Replacements in a minibinder against antitoxin HicB

Target, antitoxin HicB: MHTYQVDVTRDGKWWMITVPELNGYIGADGAINLSTVTQARRISEVPSQAKDFICTVTDMAPSEVDLHITIYVDDIDVTDRANKLAAERQTAERHAAAAAAEAKSLARELAARGVPVRDVGEVLGVSFQRAQQLISA

Starting binder: DEQLRQRFRSQKSKIESFKRYFDRLKRLVELYPDNEEYKEMFERFKKNLKEILEELLEYDPDDEELRDLYDYAFR

A model of the two together, with the target as the first chain:
Amino acid sequence: MHTYQVDVTRDGKWWMITVPELNGYIGADGAINLSTVTQARRISEVPSQAKDFICTVTDMAPSEVDLHITIYVDDIDVTDRANKLAAERQTAERHAAAAAAEAKSLARELAARGVPVRDVGEVLGVSFQRAQQLISA
Amino acid sequence: DEQLRQRFRSQKSKIESFKRYFDRLKRLVELYPDNEEYKEMFERFKKNLKEILEELLEYDPDDEELRDLYDYAFR
Repeated sequence: MHTYQVDVTRDGKWWMITVPELNGYIGADGAINLSTVTQARRISEVPSQAKDFICTVTDMAPSEVDLHITIYVDDIDVTDRANKLAAERQTAERHAAAAAAEAKSLARELAARGVPVRDVGEVLGVSFQRAQQLISA
Repeated sequence: DEQLRQRFRSQKSKIESFKRYFDRLKRLVELYPDNEEYKEMFERFKKNLKEILEELLEYDPDDEELRDLYDYAFR
């Protein structure tokens, strides 16, 4: 398993894919590779085209190649900004899951003590239908 | 205008890398004519290369290096 750095930049309507480690790569036949840049039209194509490029130069199998992709637009580090966003989403999801679990626990505890479903909904700030779901799940 | 000129220079500086990868893919297809994956890789790369070269030649139609590569790849 080999992890290659893949630097992706926006240039006009193209995503330019640079793999610096391919510069000077010496193949099994002794040939020296100097090609380090290829291109993609859509960002979704970048992983497969970078992997194709690397495998074509190195003769490695696709399963032997990993990519570390860094994306820039006009010197904006898009990968860093996207990673921070994903982490914030994951934290928000964890908090939402915890709140849902607490709502279910409280709804069931109140229902077990004879609180009518409508009143359970009012206490929790949810609809009657949502309160029924929490109690019977 | 200056933005367009810089874009042209940036993309043109990568042309030698594109030509070398073109030659490598062409060699693979010649060596392994039954390999459909290599053919698809080559055709996909040729489509992108043609588009890039046409865009660059719109900016500078008299660039001999670009015209020579276009003729070499797509004749």

Every structure here, and every gain or loss in binding, is computed rather than measured.

Could you please tell me whether F18->L + L25->K improves the binder's affinity for the target?

Prediction: No, affinity drops sharply. In the binder's first helix, F18 lies against target M16, V37 and T38, while L25 grazes target T56. The variant has no reliable bound arrangement. A smaller hydrophobic group at 18 or a new charge at 25 could be responsible. The starting design remains the parent.

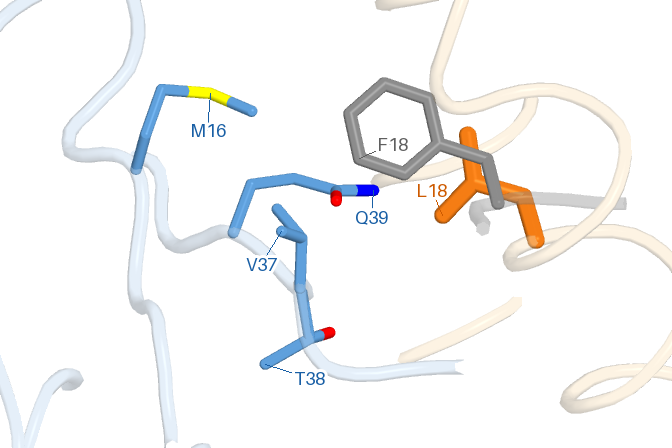
F18->L near target M16, V37, T38 and Q39, with the old side chain gray, the new one orange and target residues blue. Only one of the repeated predictions is pictured each time, with dashes for its possible hydrogen bonds; a bond that most other predictions lack is treated as absent in the text.

Can you say whether K14->V + S17->L + I52->H raises binding?

Prediction: It doesn't; it lowers it. In the parent, K14 forms a salt bridge with target D11, S17 hydrogen-bonds to target S35, and I52, in the second helix, touches target W14 and Q39. The variant docks differently, with V14 and L17 beside target E109 and H52 lacking a steady partner. Losing the polar anchors may explain the move. The parent stays.

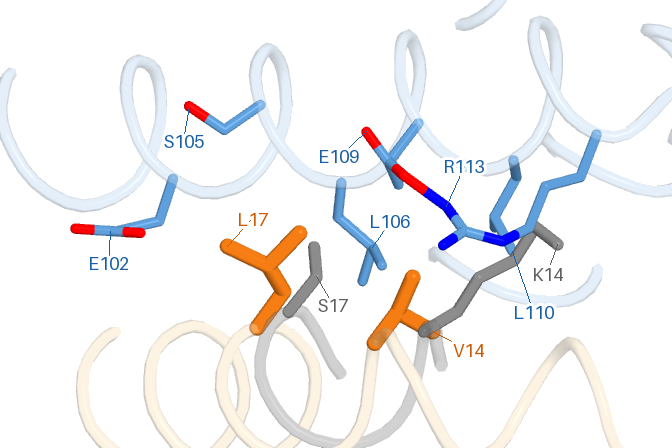
K14->V + S17->L near target S105, L106, E109 and R113, with the old binder laid onto the variant's pose.

Which way does affinity move with F18->I + R24->Q?

Prediction: Steeply downward. Binder R24 hydrogen-bonds to the backbone of target T56 and V57. Glutamine is shorter and uncharged, and isoleucine lacks the broad ring of F18. Either might be why no convincing complex forms. Neither is kept.

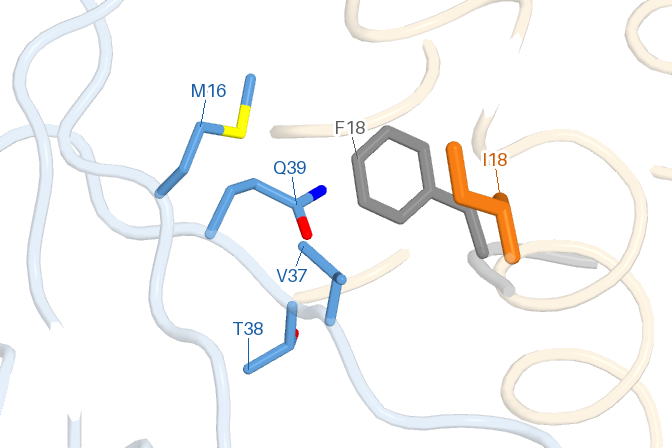
F18->I overlaid on the parent's pose near target M16, V37, T38 and Q39.

Is it true that L28->I + E51->R would leave binding unaffected?

Prediction: No, binding would fall greatly. Binder L28 touches target T56, and binder E51 rests on target W14 while pairing with target R41. Arginine would turn that attraction into repulsion, a plausible reason the variant finds no settled position. The parent is unchanged.

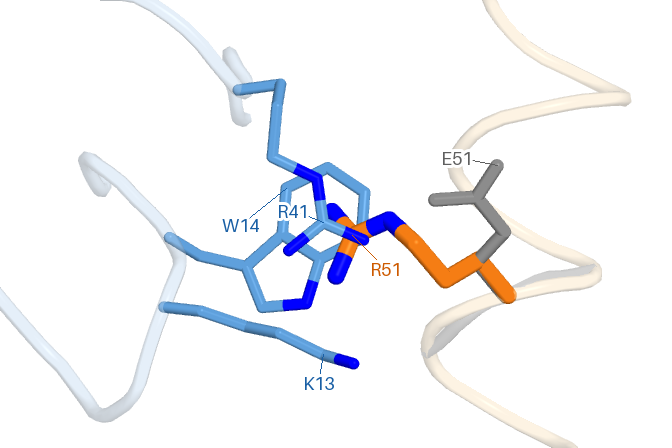
E51->R overlaid on the parent's pose near target K13, W14 and R41.

Is the N48->K + E55->W variant a stronger binder?

Prediction: No, it is much weaker. Binder N48 fits against target W14 and Q39, while binder E55 hydrogen-bonds to that tryptophan and pairs with target R41. Added bulk and a lost acid may both matter, though no dependable model shows how. Both replacements are dropped.

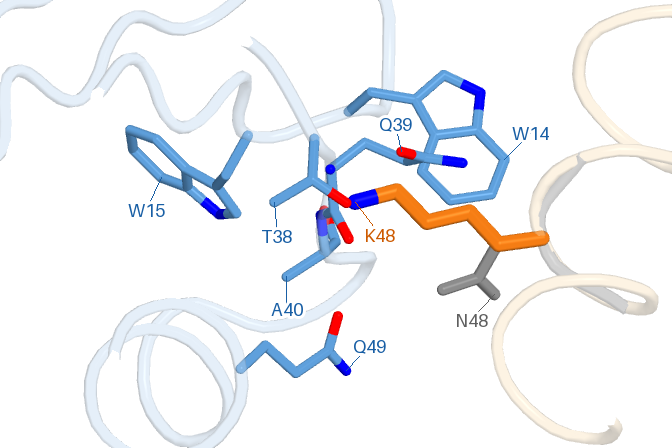
N48->K overlaid on the parent's pose near target W14, Q39 and Q49.

Would you tell me whether Y21->R + I52->V improves affinity?

Prediction: Yes, affinity improves. Binder Y21 lay against target T38, F53 and T56. Arginine keeps the F53 contact and hydrogen-bonds to T38, while the smaller V52 still reaches target W14 and Q39. Binder R7, R24 and K47 gain salt bridges to target D11, D59 and E45 respectively, although binder S10 and Q11 lose their hydrogen bonds to D11. The new polar contacts probably outweigh the losses, but neither replacement can take sole credit. This variant becomes the parent.

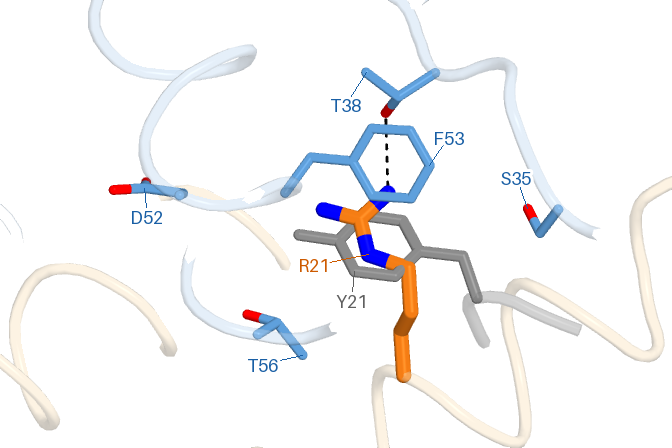
Y21->R near target T38, F53 and T56.

Can you say whether R44->K + E55->I raises binding?

Prediction: It doesn't; it lowers it drastically, leaving no credible complex. In the binder's second helix, R44 pairs with target D52 and E55 hydrogen-bonds to target W14. Lysine keeps the charge with less reach, and isoleucine's side chain cannot hydrogen-bond, so either contact could suffer. The parent stays.

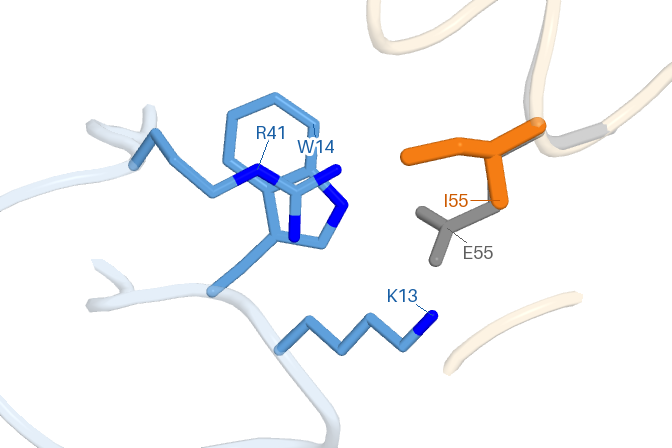
E55->I overlaid on the parent's pose near target K13, W14 and R41.

In which direction does L25->Q + V52->A move affinity?

Prediction: Far downward. Binder L25 leans on target T56, and binder V52 on target W14 and Q39. Making one polar and trimming the other to a methyl group probably weakens this packing, and the docking becomes uncertain. Neither is retained.

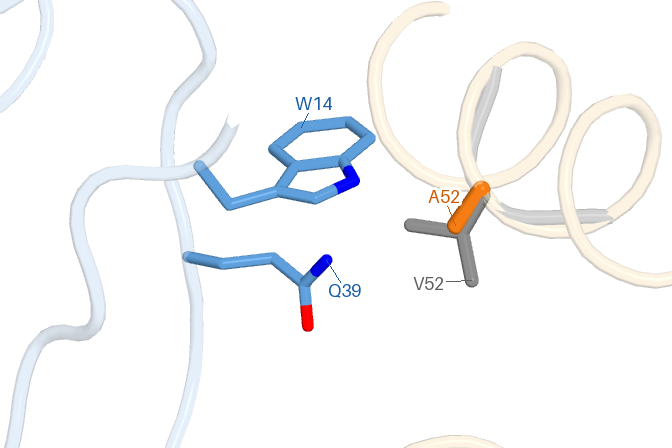
V52->A overlaid on the parent's pose near target W14 and Q39.

Is it true that R24->A + E55->L would make no difference to binding?

Prediction: No, binding would drop heavily. Alanine cannot supply binder R24's bonds to the target's T56 backbone and D59, nor leucine binder E55's bond to target W14. Losing polar contacts on both helices may be why no clear binding mode emerges. The parent stands.

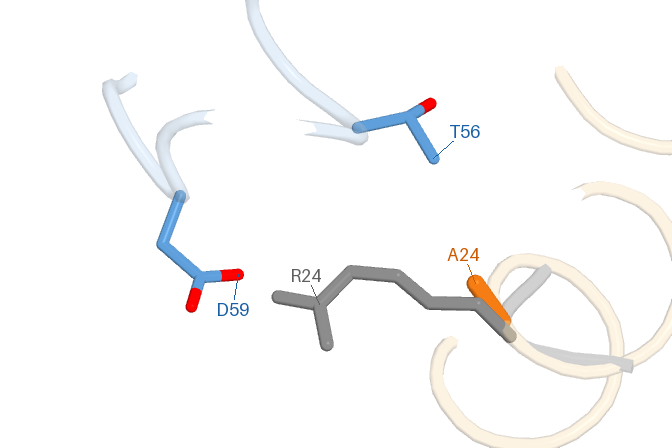
R24->A overlaid on the parent's pose near target T56 and D59.

Does the E37->Y + M41->Q + R44->Y variant bind more strongly?

Prediction: No, far more weakly. In the second helix, E37 brushes target P62, while M41 and R44 meet target D52 through packing and a salt bridge. Tyrosine cannot form that bridge, but with no trustworthy complex the cause stays open. All are discarded.

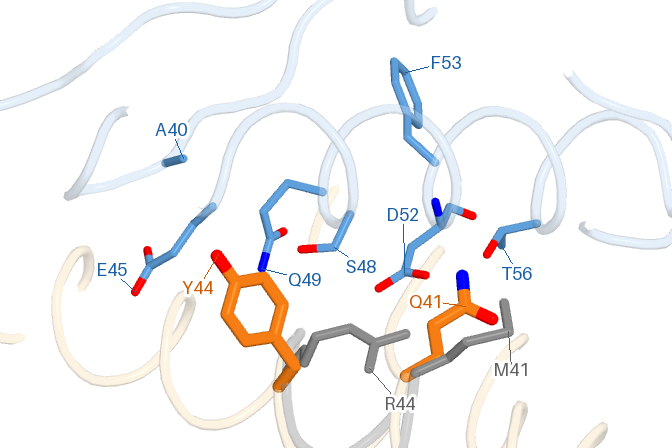
M41->Q + R44->Y overlaid on the parent's pose near target Q49, D52 and F53.

Could you tell me whether R24->Y + N48->D + E55->D improves affinity?

Prediction: No, affinity falls steeply, and the binder cannot be placed reliably. Tyrosine gives up binder R24's pairing with target D59. Aspartate at 48 lacks the amide of a residue that hydrogen-bonds to the target's Q39 backbone, and at 55 it shortens the acid facing target W14. Their effects cannot be separated, and the parent stays.

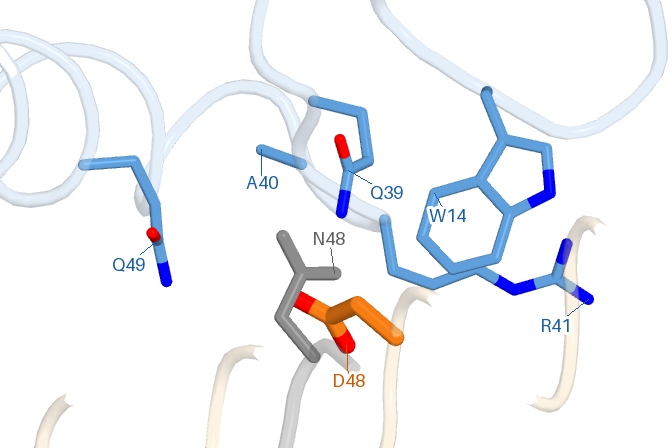
N48->D near target W14, Q39 and Q49.

Can you say whether R7->T + Q11->F raises binding?

Prediction: It does. In the first helix, T7 trades arginine's salt bridge with target D11 for a hydrogen bond. Binder Q11 only skimmed target W14, M16 and Q39, whereas F11 sits against them all, plausibly burying more nonpolar surface. Binder F18 and N48 also gain contacts with Q39, although binder E51 loses its bridge to target R41 and nears the like-charged target E45. Both replacements pass into the new parent.

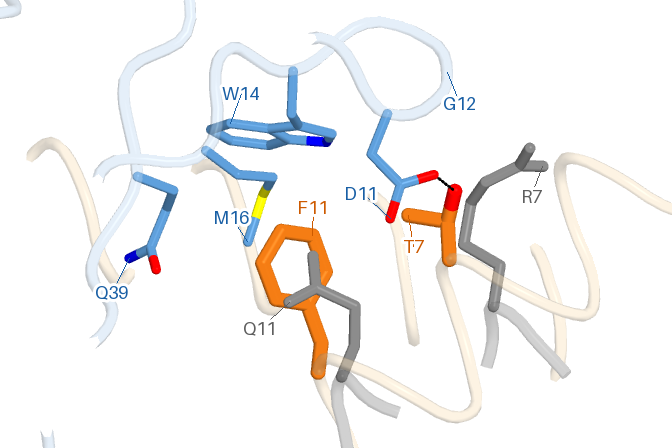
R7->T + Q11->F near target D11, W14, M16 and Q39.

Where does affinity go with R24->I + R44->M?

Prediction: Sharply downward. These binder arginines pair with target D59 and D52 respectively. Hydrophobic side chains cannot complement those acids, which probably explains the lack of a well-defined complex. The parent is kept.

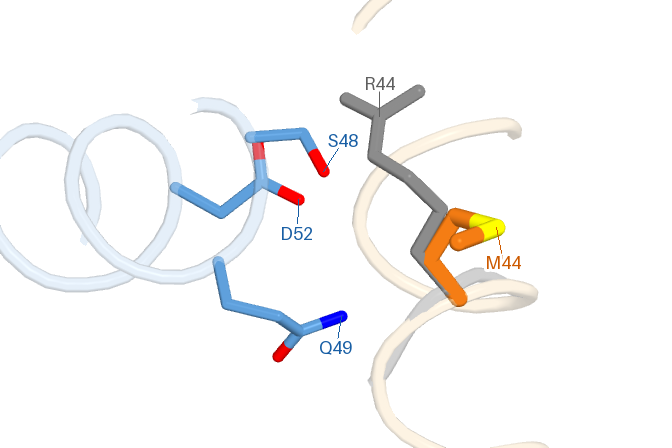
R44->M overlaid on the parent's pose near target S48, Q49 and D52.

Is it true that F18->Y + M41->A would leave binding as it is?

Prediction: No, binding would drop greatly. Binder F18 now rests on target Q39, and binder M41 on target D52. The added hydroxyl may fit poorly, or alanine may leave a gap; the modelled docking is too uncertain to tell. Neither goes forward.

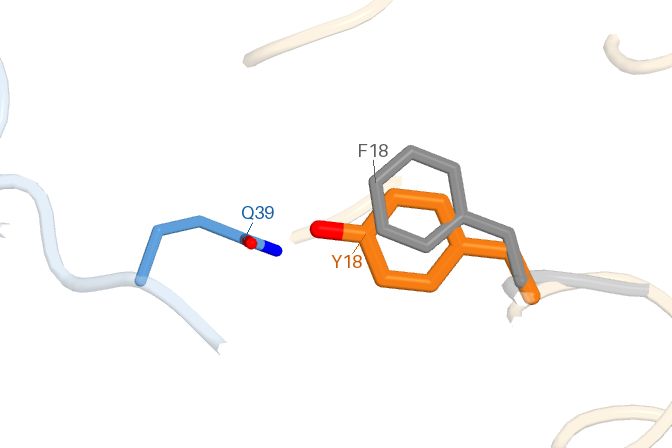
F18->Y overlaid on the parent's pose near target Q39.

Is the F18->N + E51->W variant a stronger binder?

Prediction: No, it is much weaker. Binder W51 removes the like-charge clash with target E45 and lies against target W14, A40 and R41. However, binder N18 makes no steady contact, F11 leaves target M16 and Q39, and S17 loses its bond to target S35. A loosened first helix seems to outweigh the gains on the second. The parent stays.

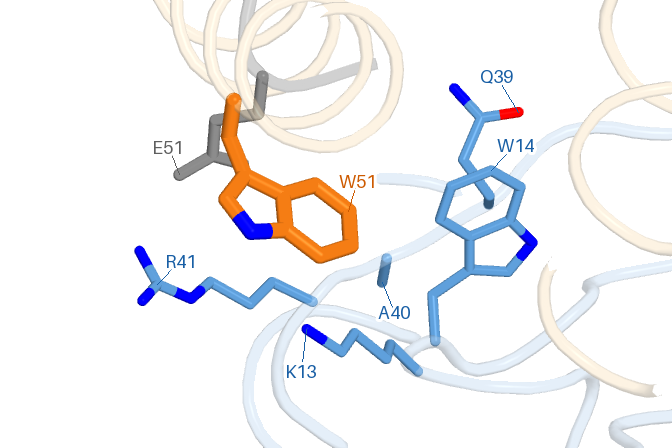
E51->W near target W14, A40 and R41.

Would you tell me whether R24->K + E37->D + E55->D improves affinity?

Prediction: Yes, affinity improves. Binder K24 preserves arginine's contacts with target T56 and D59, and binder D37 still touches target P62. Binder D55 keeps the bonds to target W14 and R41 and adds a salt bridge to target K13, while binder M41 gains contact with target C55. The extra bridge may help, though no replacement is tested alone. E55->D also appeared in a much poorer variant, so context evidently matters. All three are kept.

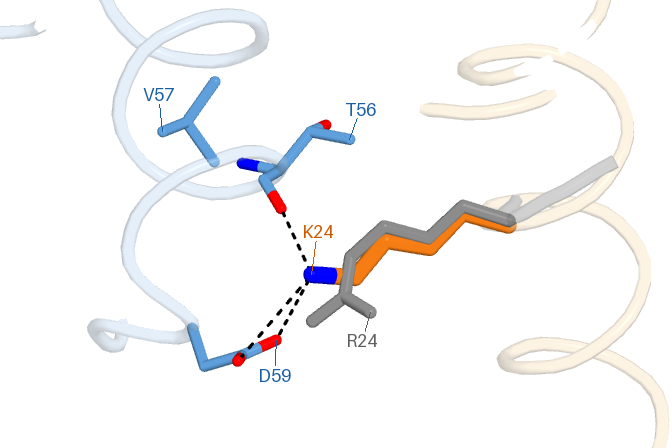
R24->K near target T56, V57 and D59.

This last variant is the best overall, predicted to bind far better than the starting design. It carries R7->T + Q11->F + Y21->R + R24->K + E37->D + I52->V + E55->D.

Final binder: DEQLRQTFRSFKSKIESFKRRFDKLKRLVELYPDNEDYKEMFERFKKNLKEVLEDLLEYDPDDEELRDLYDYAFR

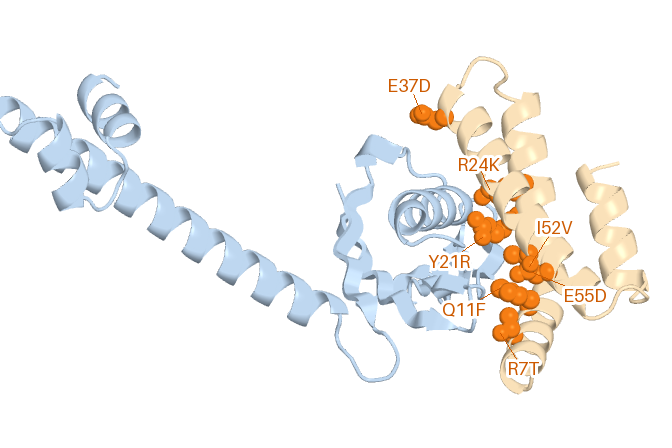
The final complex, with the target pale blue, the binder pale orange and side chains that differ from the start as orange spheres.

The predictions favor a binder that covers target W14, M16 and Q39, using phenylalanines at binder positions 11 and 18 and valine at 52. Around this patch, they favor hydrogen-bonding side chains at binder 7, 17, 21 and 48, facing target D11, S35, T38 and Q39 respectively. Positive charges at binder 24 and 44 suit target D59 and D52, and an acid at 55 suits target K13, W14 and R41. Binder L25 and M41 add nonpolar packing against the target helix bearing D52 and T56.

Since replacements always came in groups, the cautions are inferences. The predictions argue against replacing binder F18 or R44, removing the charge at 24 or 55, shrinking 41 or 52 to alanine, and putting a positive residue at 51 opposite target R41.